A binder at this site faces a mixed chemical problem. The surface combines strands, helices and loops, with greasy side chains lying close to charged ones, and any polar group that is buried must give up its water. The target is a 3-hydroxyacyl-ACP dehydratase from the PVC group of bacteria, and the binder is a 74-residue minibinder. Every structure here is a model, and every verdict on binding is a prediction from that model, not a measurement.

Target sequence: MTDCTHDMACPFPAAAFIPHEKPMLAIEEVLAYSPTSGAVRLTVPAEAWFVRADGSWDPISGIEMMAQAAAAHERLTRPHPGSGPVKGLLVGVRKYTVKGRARVGDVLAIHAIRTADFGNFAIMEGRILRGEECLAEAELKFWHE

Starting binder: GMSIEQIFEKSMKKLEKKFGKENVANLRRGLKAKLASVKDKKELERLANKAKEAMGDEEDDDLNFVLPSGEYPN

This is the structural model for those sequences.
Amino acid sequence: MTDCTHDMACPFPAAAFIPHEKPMLAIEEVLAYSPTSGAVRLTVPAEAWFVRADGSWDPISGIEMMAQAAAAHERLTRPHPGSGPVKGLLVGVRKYTVKGRARVGDVLAIHAIRTADFGNFAIMEGRILRGEECLAEAELKFWHE
Amino acid sequence: GMSIEQIFEKSMKKLEKKFGKENVANLRRGLKAKLASVKDKKELERLANKAKEAMGDEEDDDLNFVLPSGEYPN
Repeated sequence: MTDCTHDMACPFPAAAFIPHEKPMLAIEEVLAYSPTSGAVRLTVPAEAWFVRADGSWDPISGIEMMAQAAAAHERLTRPHPGSGPVKGLLVGVRKYTVKGRARVGDVLAIHAIRTADFGNFAIMEGRILRGEECLAEAELKFWHE
Repeated sequence: GMSIEQIFEKSMKKLEKKFGKENVANLRRGLKAKLASVKDKKELERLANKAKEAMGDEEDDDLNFVLPSGEYPN
């Protein structure tokens, strides 16, 4: 697995590859990607929709963070019909498990790994890491055209 | 098929049932705002219904829901 599989050197901003905008946009930079996997950085900001008054994250927000990471990866790696829009939806989540809690200032790496690709569906495994500690994980199902 | 608003509400209720309404409130608010900002809701609705049809309305997996990924900005 290389740092980058195209002409772009990692890291680079993820926002250019997904339609998300602040305040919903959570992920920051693409750290690495390959045809089947990717990782993005999120440093937990002092104020965001997913940060509670006590400085900890809403644990359910990991689903959206993983979805954004997976969307960026899909945009980076799937063939694009000319310059037309890339259309994809998160259509399922299985076994979302929270193993730890993120706080303001934590540097997170959000991984997405495509484990199956059939028809218009992609199955991806998502993980949120702080260093080597896994804070959350899930199986994600995406529909794409 | 279902309207995109109906799909969203069904998805949010499923999350709320599993995780508790208070724990989903911020996510629901953010996703509702994202849904409101979608430029082509008819296209999103078409995609969502197409995906649901292909899935066969299958499963009480841990979570089944549709989140908009929208049109890309570039």

The binder presents helices and a long C-terminal loop to the target. Each candidate is made from, and compared with, the current lead, which at first is the starting binder. Changes are always in the binder.

## Candidate 1: L31N

Leu31, in the binder's second helix, packs against the target's Met24. Modeling suggests that, upon L31N, the binder loses much of its affinity for the target. No reliable pose emerges, so there are no new contacts to inspect. Asparagine is close to leucine in size but polar, and probably makes a poor partner for methionine.

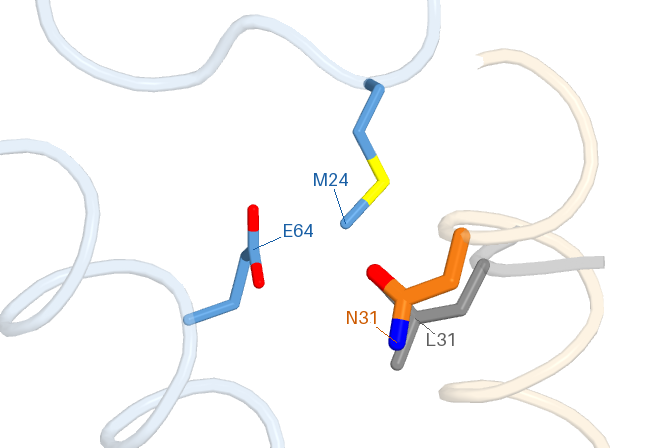
L31N beside the target's Met24 and Glu64, with the old side chain gray, the new one orange and target residues blue. Throughout, dashed lines are the polar contacts of just the one model drawn; some don't hold up in repeat predictions, and the text doesn't count them.

## Candidate 2: V66R and E71D

In the binder's loop, Val66 rests on the target's Leu89 and Val91, and Glu71 on its Pro85. The pair, compared with the current lead, is predicted to reduce affinity. Neither new residue keeps a steady contact, and binder Leu67 and Ser69 lose hydrogen bonds to the target's backbone. A charged arginine may not suit the greasy strand surface, though the shorter aspartate could share the blame.

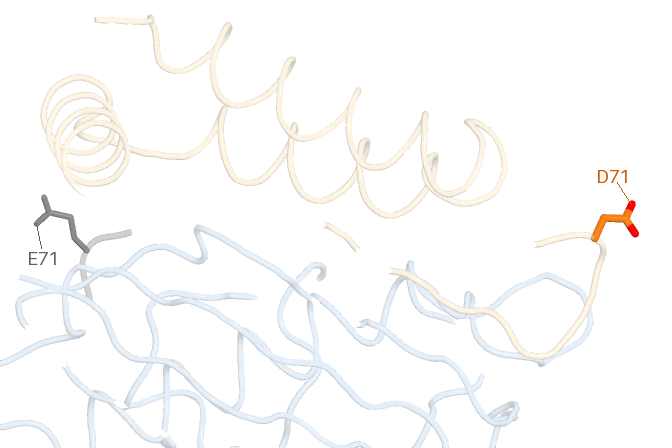
E71D, with the old binder laid onto the new pose and no target residue near enough to draw.

## Candidate 3: L63V and N74K

Binder Leu63 packs on the target's Val93 and forms a backbone hydrogen bond with it, while the terminal Asn74 has no steady partner. The binder bearing both changes is expected to stick about as well as the current lead. Val63 keeps the hydrogen bond without the packing, and Lys74 remains free. The leucine's bulk seems dispensable.

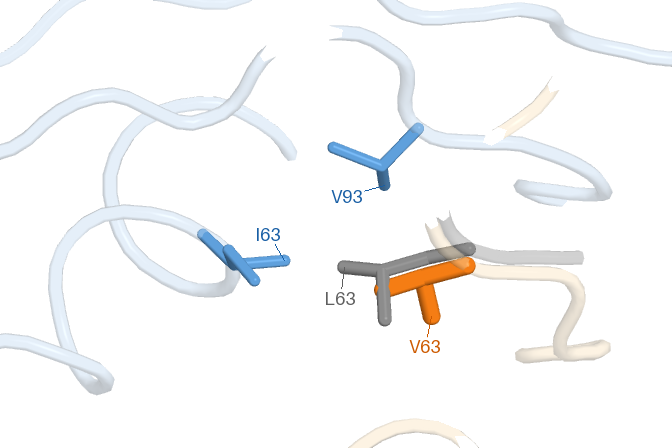
L63V beside the target's Ile63 and Val93.

## Candidate 4: D61Y

Asp61, in the binder's loop, forms a salt bridge with the target's Arg94. Modeling suggests that, upon D61Y, the binder retains its affinity. The tyrosine lies against the target's Gly92, Val93, Arg94 and Lys141, while binder Asp60 takes over the salt bridge. A spare neighboring acid probably cushions the change.

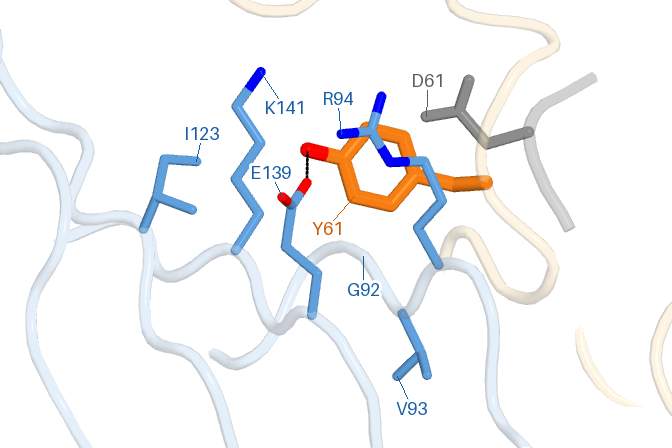
D61Y among the target's Gly92, Val93, Arg94 and Lys141.

## Candidate 5: F19V and A54G

Phe19, in the binder's first helix, packs on the target's Ile60 and Tyr96. Ala54, in the third, packs on the target's Phe121 and Trp143. These changes, compared with the current lead, are predicted to weaken binding. Val19 reaches only Ile60, and Gly54 scarcely meets Phe121. Both remove nonpolar surface, and glycine also tends to destabilize helices, so either could be responsible.

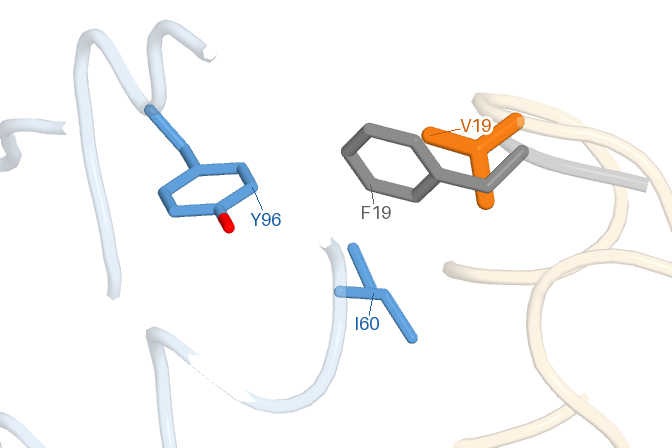
F19V beside the target's Ile60 and Tyr96.

## Candidate 6: L63A

This change trims binder Leu63, the partner of the target's Val93, to a methyl group. The resulting binder is expected to hold on about as well as the current lead. Ala63 only grazes Val93, but binder Met55 gains packing on the target's Lys141, and binder Asp60 pairs with its Arg94. As with valine, a smaller side chain appears tolerable here.

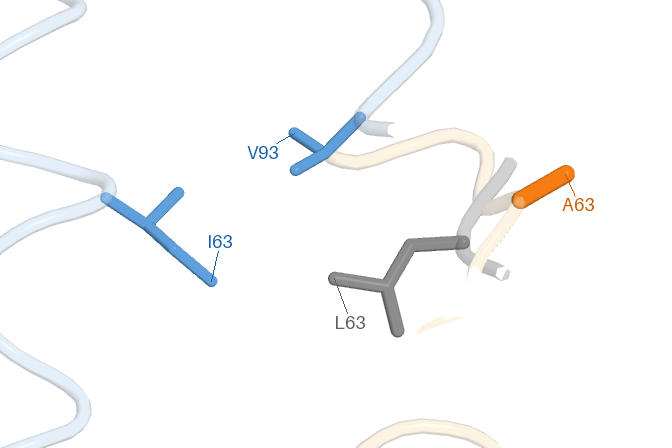
L63A beside the target's Ile63 and Val93.

## Candidate 7: N26S and F65V

Asn26, in the binder's second helix, hydrogen-bonds to the target's Asp58 and the backbone of its Trp49. In the loop, Phe65 packs on the target's Leu90 and Val93 and pairs with the backbone of its Val91. Modeling suggests that, upon these changes, the binder gains affinity.

Ser26 keeps its predecessor's hydrogen bonds and packs against the same partners. Val65 keeps the backbone pairing and packs on Leu90 and Val91, while binder Ser69 gains a hydrogen bond to the target's Glu64. Smaller side chains may allow closer seating, and valine favors an extended backbone, but neither change can be credited alone. Both are carried forward.

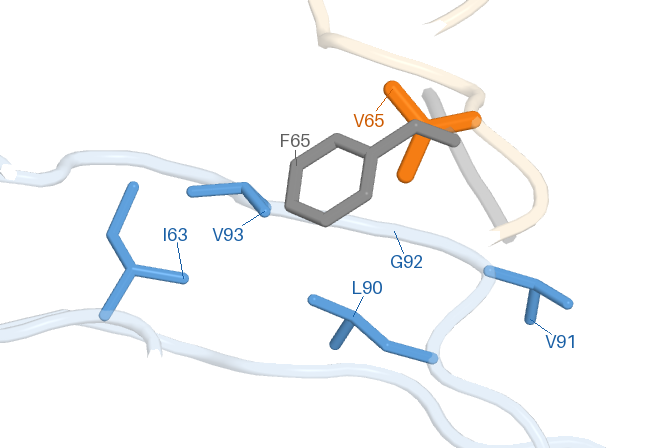
F65V beside the target's Ile63 and its strand from Leu90 to Val93.

## Candidate 8: K34Y and A48V

In the new lead, binder Lys34 in the second helix packs on the target's Met24, and Ala48 in the third brushes its Leu89. The pair is predicted to reduce affinity sharply. Val48 now packs on Leu89, but Tyr34 finds no steady partner, the pose shifts, and binder Leu31 leaves Met24. Extra bulk at either position may dislodge the helices.

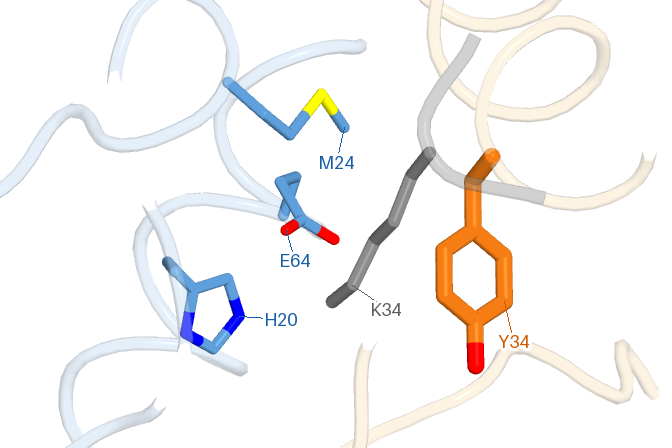
K34Y near the target's His20, Met24 and Glu64.

## Candidate 9: N64D and P68N

Both loop residues make only glancing contact, binder Asn64 with the target's Val91 and Arg94, and Pro68 with its Leu89. The binder bearing these changes is expected to stick far worse than the current lead. The replacements also touch only lightly, yet the pose shifts and binder Ser26 loses the target's Asp58. Proline may have been holding the loop in shape, although the added charge could also matter.

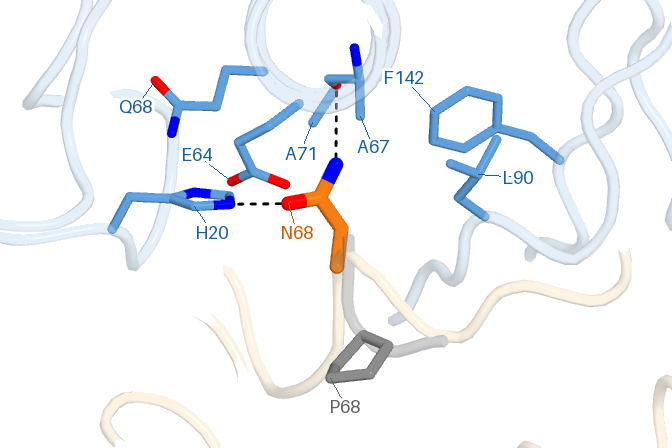
P68N near the target's His20, Glu64, Ala67 and Leu90.

## Candidate 10: P68L

Here binder Pro68, with its light touch on the target's Leu89, changes alone. Modeling suggests that, upon P68L, the binder loses affinity. Leu68 packs on the target's Ala67 and Leu90, but the pose shifts again and binder Val65 comes off Leu90. Polar and greasy replacements both accompany a shift, which suggests that proline's backbone restraint matters more than added packing.

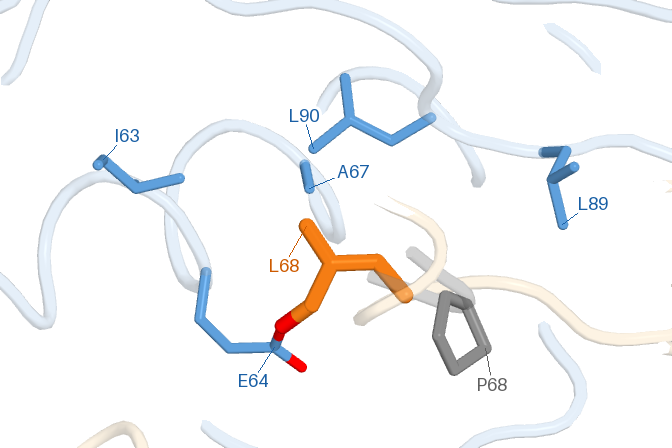
P68L near the target's Ala67, Leu89 and Leu90.

## Candidate 11: E71Y

Binder Glu71 now packs on the target's Ala71, Gly88 and Phe142, close to the like charge of its Glu74. E71Y, compared with the current lead, is predicted to enhance affinity. The tyrosine packs on the target's Gly88 and Leu89. It probably helps by removing the repulsion and bringing a ring to a largely nonpolar spot. This change is carried forward.

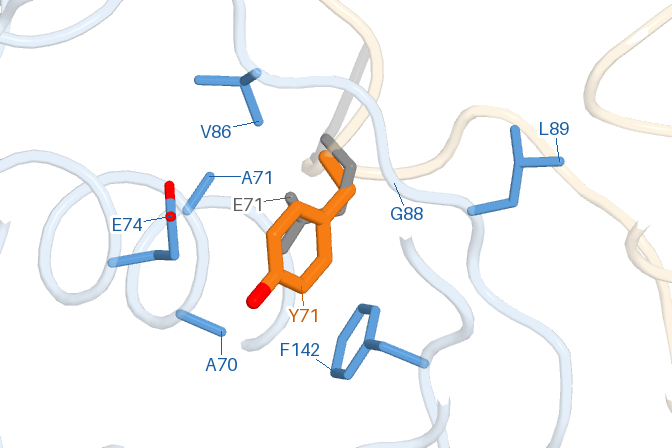
E71Y among the target's Ala71, Glu74, Gly88, Leu89 and Phe142.

## Candidate 12: A51V

Ala51, in the binder's third helix, sits against the target's Trp143. The binder bearing A51V is expected to stick about as well as the current lead. Valine adds packing on the target's Val91, but binder Lys50 loses Trp143 and its salt bridge to the target's Glu145, while binder Asp62 gains one to Arg94. The gains and losses seem to cancel.

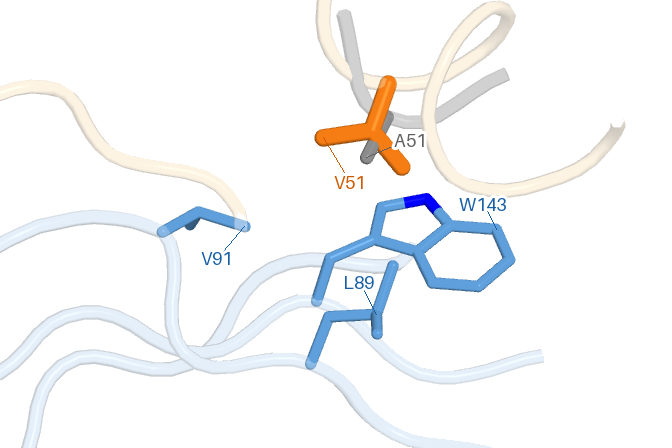
A51V beside the target's Leu89, Val91 and Trp143.

## Candidate 13: N23S and K34H

In the binder's second helix, Asn23 hydrogen-bonds to the target's Arg52, and Lys34 now only skims its His20, Met24 and Glu64. Modeling suggests that, upon these changes, the binder gains affinity.

Ser23 gives up the hydrogen bond, but His34 packs on the target's Pro19, His20 and Met24. Binder Phe19 also gains the target's Ile63, and binder Leu27 its Ile60 and Glu64. A compact ring may fit where the longer tyrosine did not settle, though neither was tested alone. Both changes join the lead.

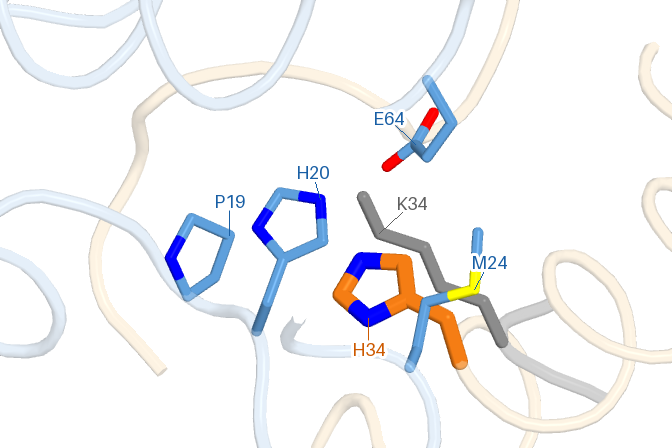
K34H beside the target's Pro19, His20, Met24 and Glu64.

## Candidate 14: S69F

Ser69, in the binder's loop, hydrogen-bonds to the target's Glu64 and both packs on and pairs with the backbone of its Leu90. S69F, compared with the current lead, is predicted to reduce affinity greatly. The ring packs on the target's Met24, Glu64 and Leu90, but the hydrogen bonds vanish. Covering a carboxylate while removing its partner is probably costly.

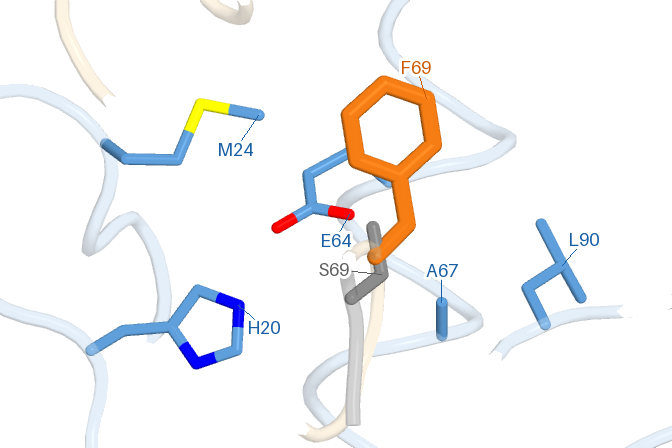
S69F among the target's His20, Met24, Glu64, Ala67 and Leu90.

## Candidate 15: L63M and N74W

Binder Leu63 still lies on the target's Val93, and Asn74 now packs on its Pro19 and hydrogen-bonds to that residue's backbone. The binder bearing both changes is expected to stick far worse than the current lead. Met63 keeps only the backbone bond, Trp74 moves to the target's Pro85, and binder His34 loses Pro19. Position 63 tolerated earlier changes, so tryptophan is the likelier cause, though this is unproven.

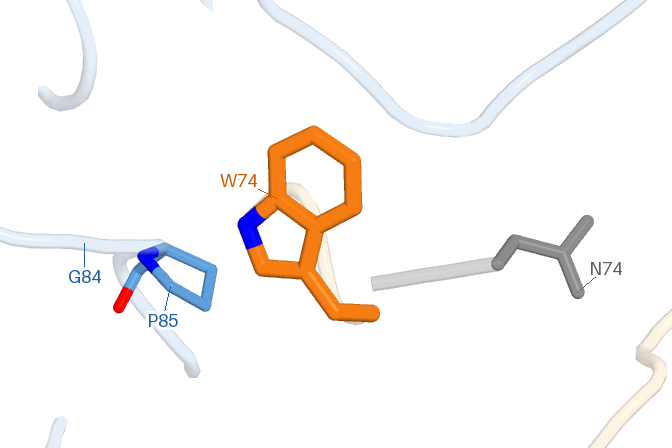
N74W near the target's Gly84 and Pro85, with the old binder laid onto the new pose.

## Candidate 16: S69L and Y72W

Binder Ser69 links the target's Glu64 and Leu90, while Tyr72 packs on its Pro19, Lys87 and Leu89. Modeling suggests that, upon these changes, the binder loses much of its affinity. Leu69 packs on the target's Glu64, Ala67 and Leu90 without hydrogen bonding, and Trp72 lets go of Lys87. The echo of S69F suggests that position 69 needs a small polar residue, although tryptophan may contribute.

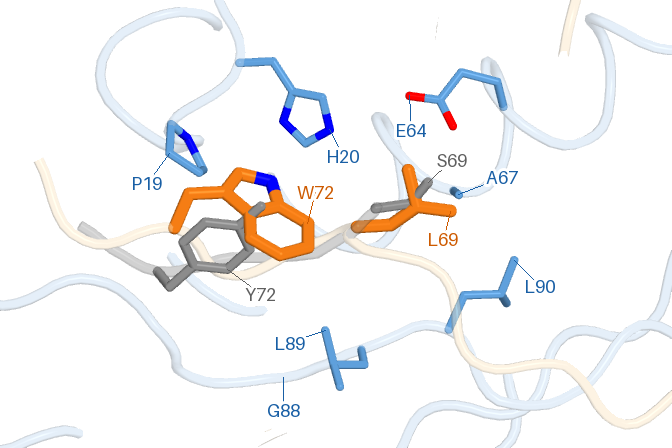
S69L and Y72W near the target's Pro19, Glu64, Ala67, Leu89 and Leu90.

## Candidate 17: K50S

Lys50, in the binder's third helix, packs on the target's Trp143 and forms a salt bridge with its Glu145. K50S, compared with the current lead, is predicted to weaken binding. Serine still touches Trp143 but cannot pair charges. The missing bridge is a plausible cause, though A51V lost it without a net penalty, and contacts in the binder's loop also slip here.

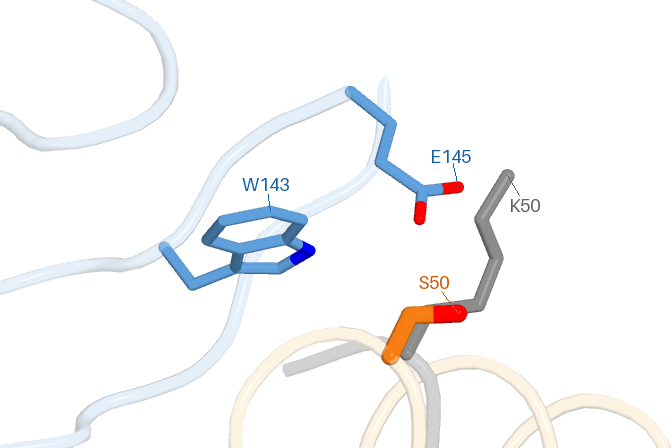
K50S beside the target's Trp143 and Glu145.

## Candidate 18: G70I and Y72I

Binder Gly70 lightly touches a cluster of target residues including His20, Gly88 and Phe142, and Tyr72 packs on the target's Pro19, Lys87 and Leu89. The binder bearing both changes is expected to stick far worse than the current lead. Ile70 packs on Leu89, but Ile72 makes only faint contact. Binder Ser69 loses the target's Leu90, and binder Tyr71 its Phe142. Crowding at the glycine and loss of the ring could each unseat the loop.

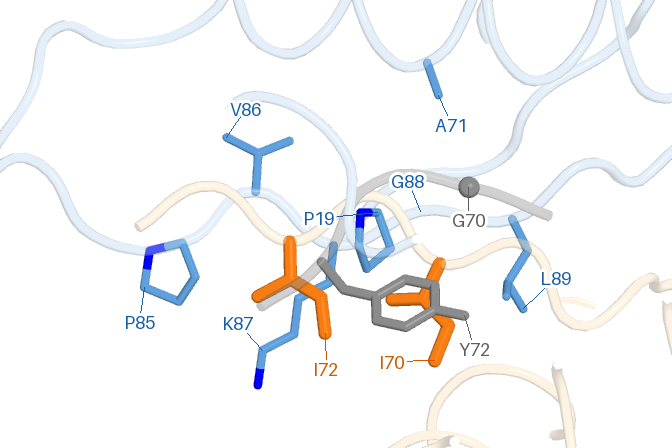
G70I and Y72I near the target's Pro19, Ala71 and the stretch from Pro85 to Leu89.

## What the target asks of a binder

The best design is candidate 13, which carries N23S, N26S, K34H, F65V and E71Y. It is predicted to bind far better than the starting binder, and its interface is modeled with confidence.

Final binder: GMSIEQIFEKSMKKLEKKFGKESVASLRRGLKAHLASVKDKKELERLANKAKEAMGDEEDDDLNVVLPSGYYPN

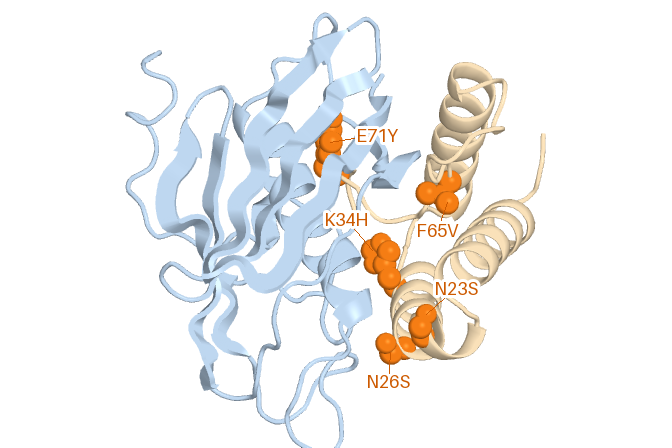
The final complex, with the target pale blue, the binder pale orange and side chains that differ from the start as orange spheres.

The predictions favor a loop that runs along the target's strand, with binder Leu63, Val65, Leu67, Ser69 and Tyr71 bonding to the backbone of Val93, Val91, Leu90 and Gly88. Its shape appears to depend on proline at 68, a small hydrogen-bonding residue at 69 facing the target's Glu64, and perhaps glycine at 70. Tyrosine is preferred to an acid at 71, near the target's Glu74, and Tyr72 and Asn74 are worth keeping against its Pro19.

On the binder's helices, the models favor hydrophobic residues at 19 and 27 against the target's Ile60, and leucine at 31 against its Met24. Serines at 23 and 26 and histidine at 34 belong to favorable pairs. Small nonpolar residues at 51 and 54 suit the target's Trp143 and Phe121, and lysine at 50 complements its Glu145.

Binder positions 51, 61 and 63 accept some variation with no predicted gain. The predictions argue against a polar residue at 31, replacing Pro68, greasy bulk at 69, and in general any added packing that displaces the loop's hydrogen bonds.